# Editing a minibinder against the putative pre-16S rRNA nuclease

The target is the putative pre-16S rRNA nuclease: MQRKARRSRRHRLPTSRSGCVRVLAVDPGSRRVGLAVSDPTGTIAQPLATIPAEPRETLAERLAAMAKAKEAARIVVGLPRRMDGTFGPEAKAARDLADAIRHASGLPVELVDERLTTAAAERSLLAAGMRREKRRANIDRVAAALLLQSHLDSRRV

The starting binder is: QSPYPSAKAVRDYSAMMDRFFDENEEADDVNAAMDRMFDLHFEFAQENRFTGEQYHQLLALLLGFVIKYLERKERRRQ

Modelled complex:
């Protein structure tokens, strides 16, 4: 079946995937990583999950596994800004993570510039007052979905 | 068209979330309650054909309800 093997990429090319462009979004934090996923058409973003950032050594592989489990065609990683609009050490960490996910998953990975939104501001204020880490994680899932939705909107028209 | 969901959609969404609050006021497992809230949100979004801008506003409303629910759970424990 040499024709089949030589044409495996062609047989695996997305006649079934050409109209399905699911995107996984990764909003990295120091303790938690918020996740969102789009529908198969890449139109609307849904909160997915929050996973621990630690251990850092396995994070990229854990995220790559999630992307494959969700059949994502590509991944976006949030590039955080400080409140004054500048990039800090968190942005370097996000770039490094994006590179590691790209290597582990073999998928396209884009950095998406986070911007202050009403949701991001409210998350920061209320998360600072919350006592339970798991409750903060629920806010993080929605923040990841807002990041993803902004990205999906920017790719249209 | 408008970058905002219709007034009817916002009212329907808010009413759905108010019912969620009533039904889940005593929930012990906050993470399970949040999963149910997100399922309701997703179902609502699938039944309504929003533009991307309109859906972005719906996500902002979702965040508001999440924060409000979590604040109520925090105050009850204090």
């Amino acid at each position: 079946m040499q024709r089949k093997a030589r044409r495996s990429r062609r047989h695996r090319l997305p006649t079934s995937r050409s109209g399905c462009v699911r995107v996984l979004a990764v909003d990295p934090g120091s303790r938690r990583v918020g996740l969102a996923v789009s529908d198969p058409t890449g139109t609307i973003a849904q909160p997915l999950a929050t996973i621990p950032a630690e251990p850092r050594e396995t994070l990229a592989e854990r995220l790559a596994a999630m992307a494959k489990a969700k059949e994502a065609a590509r991944i976006v990683v949030g590039l955080p800004r400080r409140m004054d609009g500048t990039f800090g050490p968190e942005a370097k960490a996000a770039r490094d993570l994006a590179d590691a996910i790209r290597h582990a998953s073999g998928l396209p990975v884009e950095l998406v510039d986070e911007r202050l939104t009403t949701a991001a501001a409210e998350r920061s204020l209320l998360a600072a007052g919350m006592r339970r880490e798991k409750r903060r994680a629920n806010i993080d899932r929605v923040a990841a979905a807002l990041l993803l939705q902004s990205h999906l909107d920017s790719r249209r028209v | 068209q408008s970058p905002y969901p219709s007034a009817k959609a916002v009212r329907d969404y808010s009413a759905m979330m108010d019912r969620f609050f009533d039904e889940n006021e005593e929930a012990d497992d906050v993470n399970a309650a949040m999963d149910r809230m997100f399922d309701l949100h997703f179902e609502f979004a699938q039944e309504n054909r929003f533009t991307g801008e309109q859906y972005h506003q719906l996500l902002a409303l979702l965040l508001g309800f999440v924060i409000k629910y979590l604040e109520r759970k925090e105050r009850r424990r204090q």

All structures and binding effects here are computed predictions, not measurements.

## Leu62Trp

What is the net effect of Leu62Trp on predicted binding? A loss. In the starting binder, Leu62 of helix 3 rests against the target's Val142, whereas with tryptophan no reliable bound arrangement emerges. The indole ring may be too bulky here. The starting design remains the incumbent, the best so far.

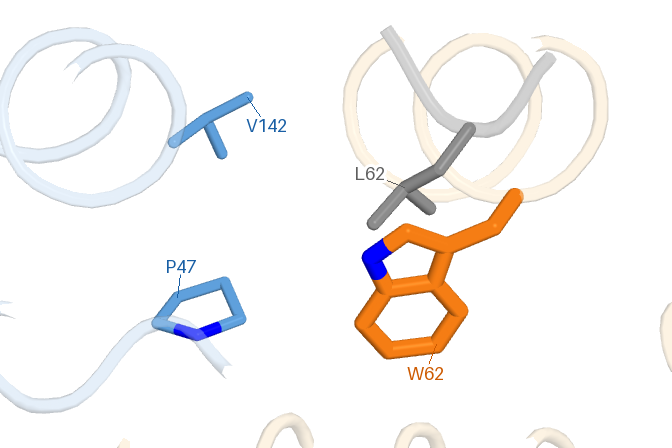
Leu62Trp beside the target's Pro47 and Val142, with the old side chain gray, the new one orange and target residues blue. The close-ups each come from a single predicted structure, whose polar contacts are dashed; the text counts only contacts that most of the models share.

## Glu43His + Lys73Arg

Does Glu43His + Lys73Arg leave predicted binding unchanged? Yes, more or less. Neither position 43 in helix 2 nor position 73 in helix 3 keeps a lasting contact with the target, before or after, which probably explains the indifference. Neither edit is kept.

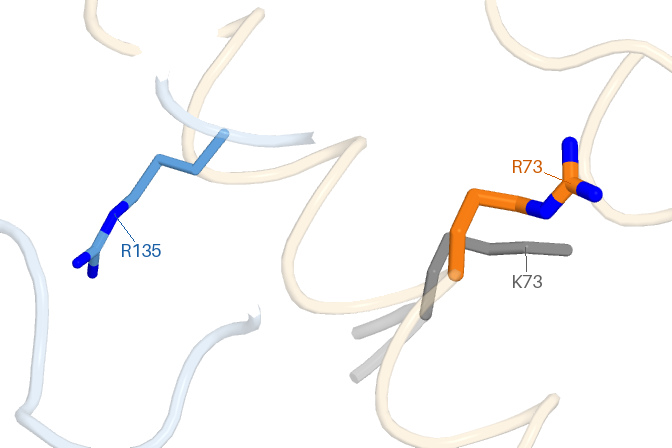
Lys73Arg with the target's Arg135.

## Gly52Asn + Leu59Ala + Leu63Phe

True or false: Gly52Asn + Leu59Ala + Leu63Phe changes binding very little? False; modelled binding deteriorates. Along helix 3, Gly52 grazes the target, Leu59 lies against the target's Ala145, Leu146 and Gln149, and Leu63 meets its Ala119 and Val142. The variant cannot be placed with confidence. Shrinking one leucine and enlarging the other may spoil the fit, but this trial isolates no edit. The incumbent stays.

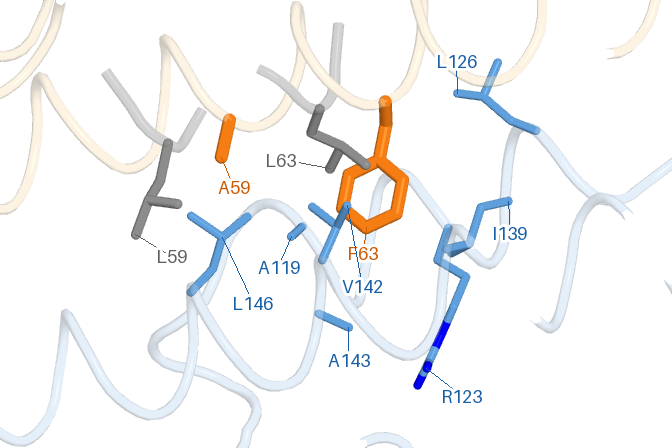
Leu63Phe and Leu59Ala among target residues including Ala119, Val142 and Leu146.

## His56Phe + Arg77Ser

Is His56Phe + Arg77Ser tolerated without loss of affinity? Yes, and predicted affinity even improves. Phe56 in helix 3 touches the same target residues as histidine did, Leu146, Gln149 and Ser150, and its less polar ring may suit the leucine better. Ser77 removes a positive charge near the target's Arg132, while the binder's Lys73 gains a backbone hydrogen bond to the target's Arg135. Either edit could be responsible, and both go forward.

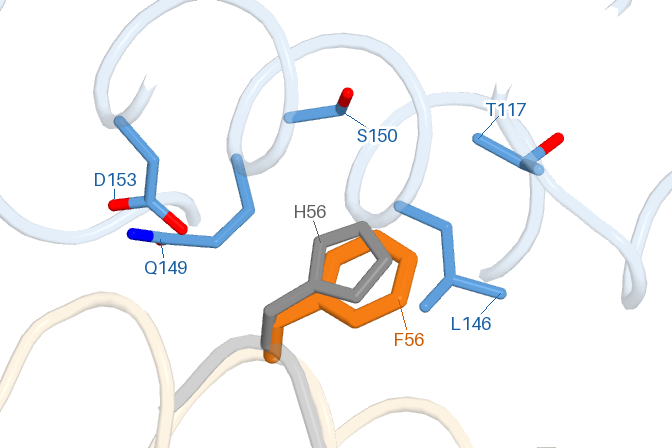
His56Phe beside the target's Leu146, Gln149 and Ser150.

## Leu63Arg

Does Leu63Arg give better affinity than the incumbent has? No, computed affinity is poorer. Leu63 sits among the target's nonpolar Ala119, Val142 and Leu146. Arginine keeps the Val142 contact and forms a salt bridge with the target's Glu133, but the binder shifts, losing a hydrogen bond at its Tyr55 and packing at its Ile67 and Leu70. The new charge pair apparently cannot repay those losses, so leucine stays.

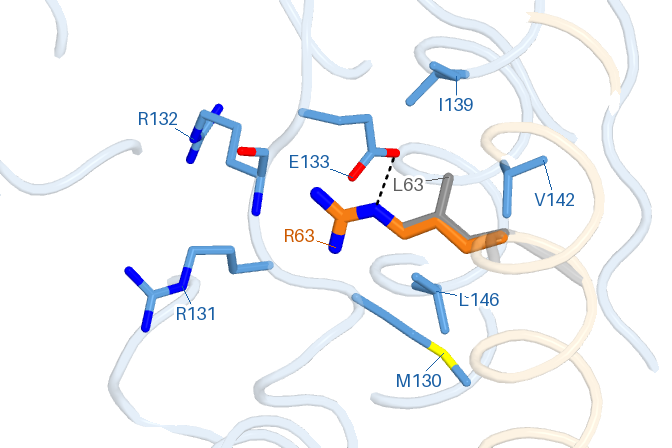
Leu63Arg near the target's Glu133, Val142 and Leu146, with the old binder laid onto the new pose.

## Asp35Ser + Glu74Leu

What does Asp35Ser + Glu74Leu do to binding overall? It brings a large predicted loss. Asp35 in helix 2 forms a salt bridge with the target's Arg141, and Glu74 in helix 3 forms another with its Arg135. Neither replacement is charged, and the variant has no dependable position on the target. Losing one or both bridges is a likely cause. The pair is dropped.

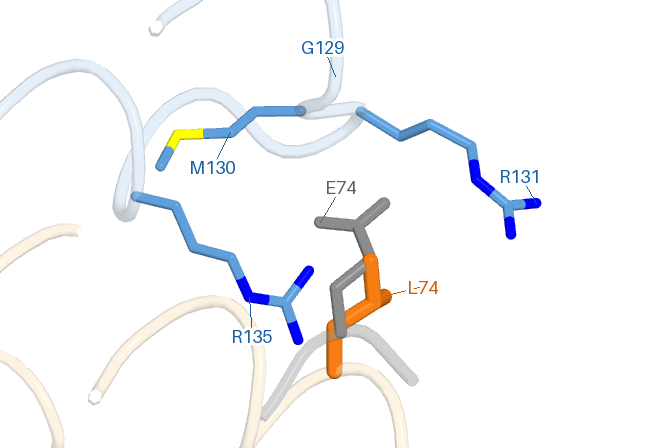
Glu74Leu near the target's Met130, Arg131 and Arg135.

## Gly52Glu

Does Gly52Glu leave binding as it was? No, predicted binding goes down. Gly52 only brushes the target's Gln149, Asp153 and Arg156, yet glutamate leaves the complex uncertain. A long acidic side chain might crowd this spot or repel that aspartate. Glycine is retained.

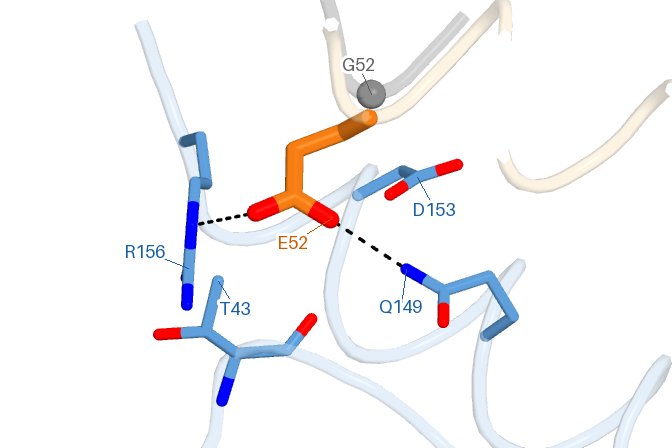
Gly52Glu with the target's Thr43, Gln149, Asp153 and Arg156.

## Tyr55Gln + Phe56Lys

True or false: Tyr55Gln + Phe56Lys makes little difference to binding? False; it is predicted to weaken. Tyr55 in helix 3 touches the target's Ile44 and Gln149 and hydrogen-bonds to the backbone of its Ala45, while Phe56 covers the target's Leu146. With both replaced, no convincing complex forms. A charge beside that leucine could be costly, though the two effects cannot be separated. The incumbent stands.

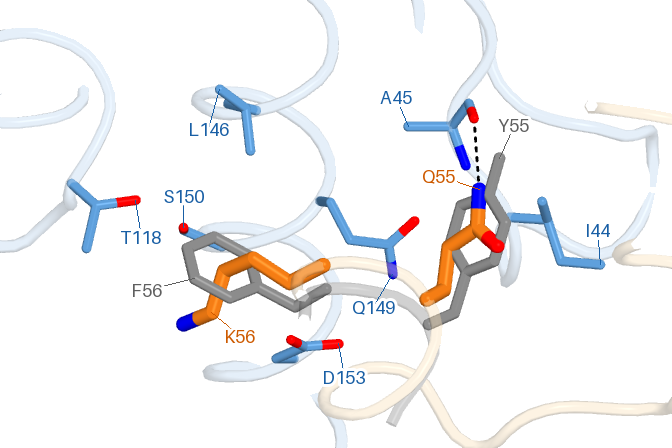
Phe56Lys and Tyr55Gln near the target's Ile44, Ala45, Leu146 and Gln149.

## Phe50Ile

Can the binder take Phe50Ile without losing affinity? Yes, and modelled affinity even rises. Position 50 lies in a binder loop, where neither side chain consistently touches the target, so the contacts do not explain the gain. Ile50 joins the incumbent.

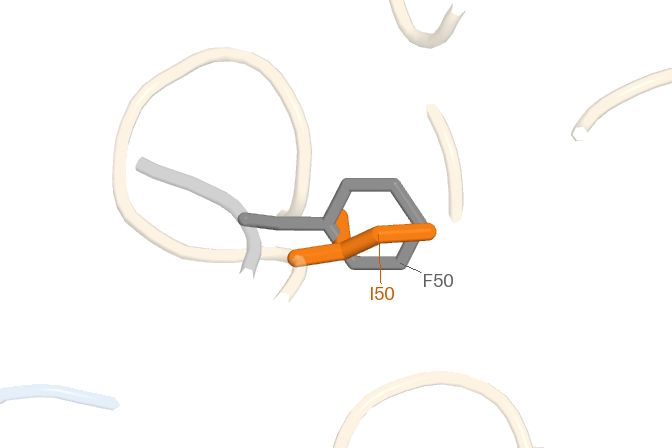
Phe50Ile, with no target residue close enough to be drawn.

## Tyr55Asn

Does Tyr55Asn improve on the incumbent's affinity? Yes, predicted affinity is far better. Asparagine preserves the contacts with the target's Ile44 and Gln149 and the hydrogen bond to its Ala45 backbone, and adds a hydrogen bond to Gln149.

Nearby, the binder's Gly52 and Glu53 gain backbone hydrogen bonds to the target's Gln149 and Asp153, respectively. The binder's Phe42 now reaches the target's Asp39, although the hydrogen bond from binder Lys73 disappears. The shorter amide plausibly lets this end of helix 3 settle closer. Asn55 is carried forward.

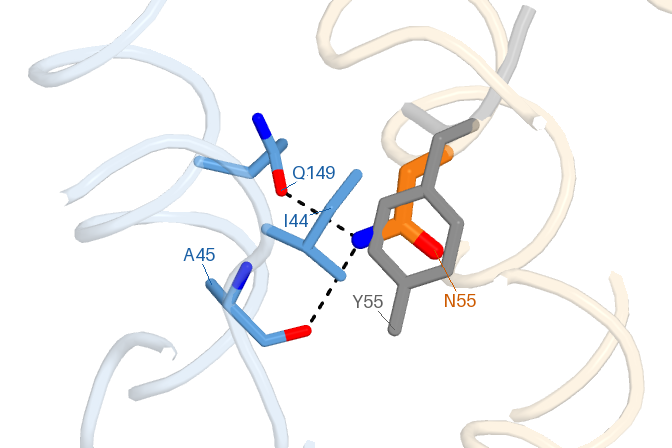
Tyr55Asn with the target's Ile44, Ala45 and Gln149.

## Asp39Ala + Phe42Tyr + Ser77Arg

What is the net effect of Asp39Ala + Phe42Tyr + Ser77Arg? A gain in predicted binding. In helix 2, binder position 39 makes no stable contact either way, and Tyr42 meets the target's Asp39, Ile44 and Gln46 just as phenylalanine did. Arg77 returns a positive charge to the vicinity of the target's Arg132. These contacts offer no clear explanation, and all three edits are kept together.

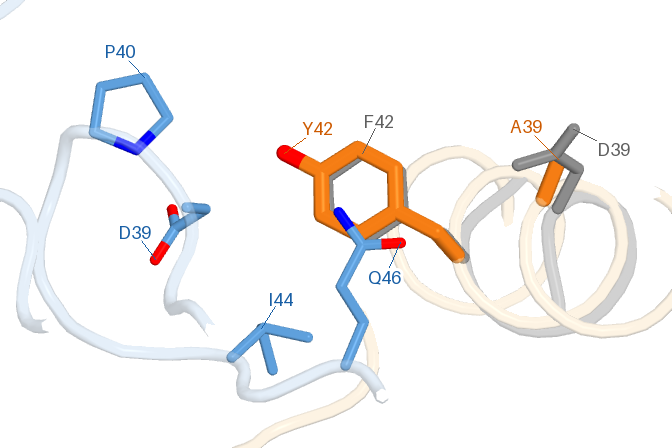
The binder's Phe42Tyr and Asp39Ala with the target's Asp39, Pro40, Ile44 and Gln46.

## Leu63Phe

Is binding unchanged by Leu63Phe alone? No, computed binding falls. Leu63 now nestles among the target's Ala121, Ser124, Ile139 and Val142, and phenylalanine trades the first two for Leu125. The binder's Asn31 also loses its hydrogen bond to the target's Asn138, and binder Ile67 parts from the target's Ser124. The ring seems too large for this space, so leucine remains.

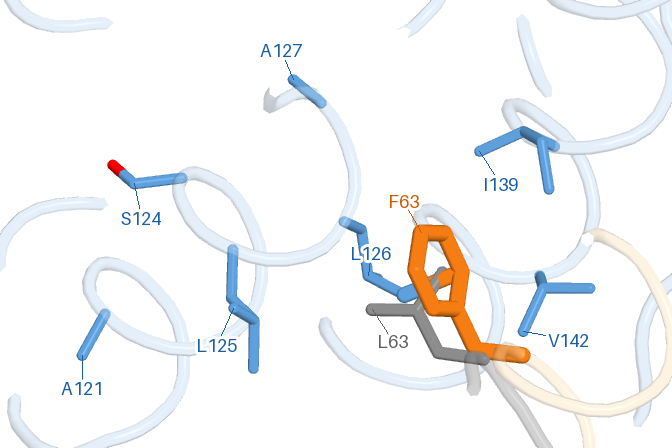
Leu63Phe among the target's Ala121, Ser124, Leu125, Ile139 and Val142.

## Asn31Asp + Gly52Ser

True or false: Asn31Asp + Gly52Ser hardly alters binding? False; predicted binding worsens. Asp31 in helix 2 keeps the hydrogen bond to the target's Asn138 and adds a salt bridge to its Lys134. Ser52 adds contact with the target's Thr43 and a hydrogen bond to its Asp153. However, the binder's Leu63 and Ile67 lose touch with the target's Ala121 and Ser124, respectively. That packing may outweigh the polar gains. Neither edit is kept.

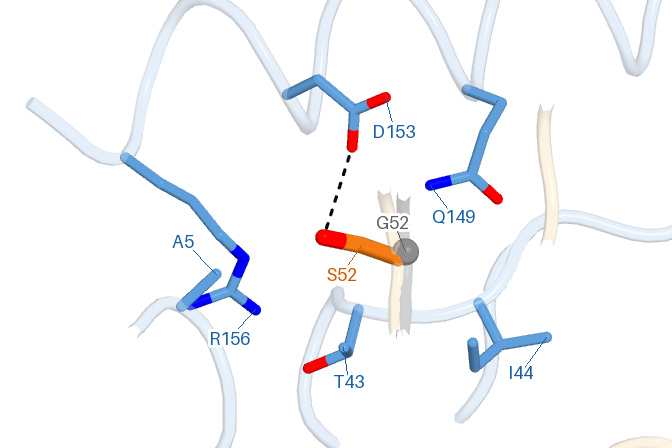
Gly52Ser near the target's Thr43, Gln149 and Asp153, with the old binder laid onto the new pose.

## Tyr42Ala + Phe56Trp + Leu59Ala

Is Tyr42Ala + Phe56Trp + Leu59Ala tolerated? No, expected affinity drops sharply. Tyr42 lies on the target's Asp39, Ile44 and Gln46, while Phe56 and Leu59 share the target's Leu146 and Gln149. The variant finds no trustworthy binding position. The alanines may leave gaps and tryptophan may crowd its neighbors, but no single edit can be blamed. The incumbent holds.

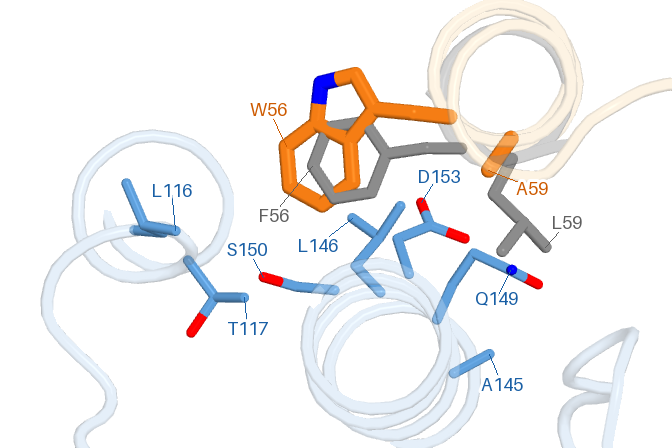
Phe56Trp and Leu59Ala near the target's Ala145, Leu146, Gln149 and Ser150.

## Glu74Thr

Does Glu74Thr give better affinity than the incumbent has? No, predicted affinity is about equal. Glu74 now forms a salt bridge with the target's Arg132, whereas threonine makes no persistent contact. This bridge appears dispensable, hinting that Asp35Ser mattered more in the earlier paired trial, although the background and replacement differed. Glu74 stays.

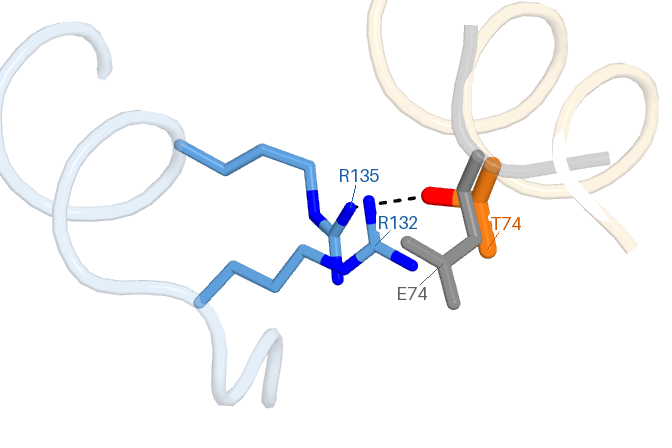
Glu74Thr with the target's Arg132 and Arg135.

## Phe38His

What is the net effect of Phe38His on binding? A predicted loss. Phe38 in helix 2 spans the target's Pro47, Arg141 and Val142, while histidine reaches only Pro47. The binder's Leu62 and Ile67 also lose contact with the target's Pro47 and Ser124, respectively. A smaller, more polar ring probably fills this site less well, and the edit is dropped.

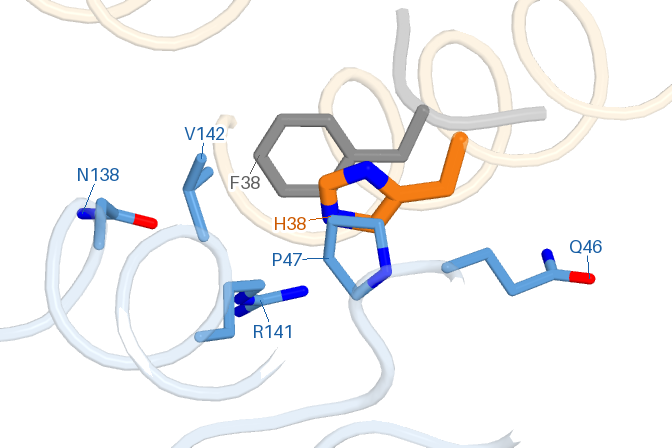
Phe38His beside the target's Pro47, Arg141 and Val142.

## What this target wants from a binder

The best design overall is the one produced by Asp39Ala + Phe42Tyr + Ser77Arg: QSPYPSAKAVRDYSAMMDRFFDENEEADDVNAAMDRMFALHYEFAQENRITGEQNFQLLALLLGFVIKYLERKERRRQ

It is predicted to bind far better than the start, from which it differs by Asp39Ala + Phe42Tyr + Phe50Ile + Tyr55Asn + His56Phe.

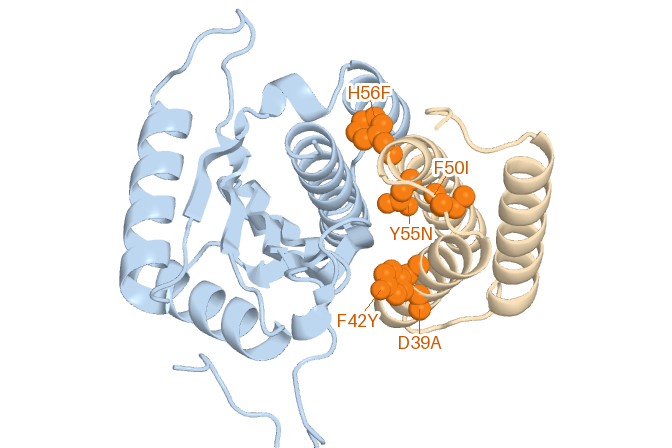
The final complex, with the target pale blue, the binder pale orange and side chains that differ from the start as orange spheres.

The predictions favor a closely fitted, largely nonpolar face on binder helices 2 and 3. They favor phenylalanine at 38 against the target's Pro47 and Val142, an aromatic ring at 42 by its Ile44 and Gln46, phenylalanine at 56 and leucine at 59 over its Leu146, and leucines at 62 and 63.

Among polar contacts, the clearest preference is asparagine at 55, hydrogen-bonding to the target's Ala45 and Gln149. The favored design also keeps glycine at 52 and aspartate at 35, the latter facing the target's Arg141. Isoleucine at 50 helps for unexplained reasons, while the acid at 74 appears optional.

The predictions discourage bulky rings at 62 and 63, arginine at 63, glutamate at 52 and histidine at 38. Above all, they favor preserving the packing of helix 3 over adding salt bridges or hydrogen bonds at its expense.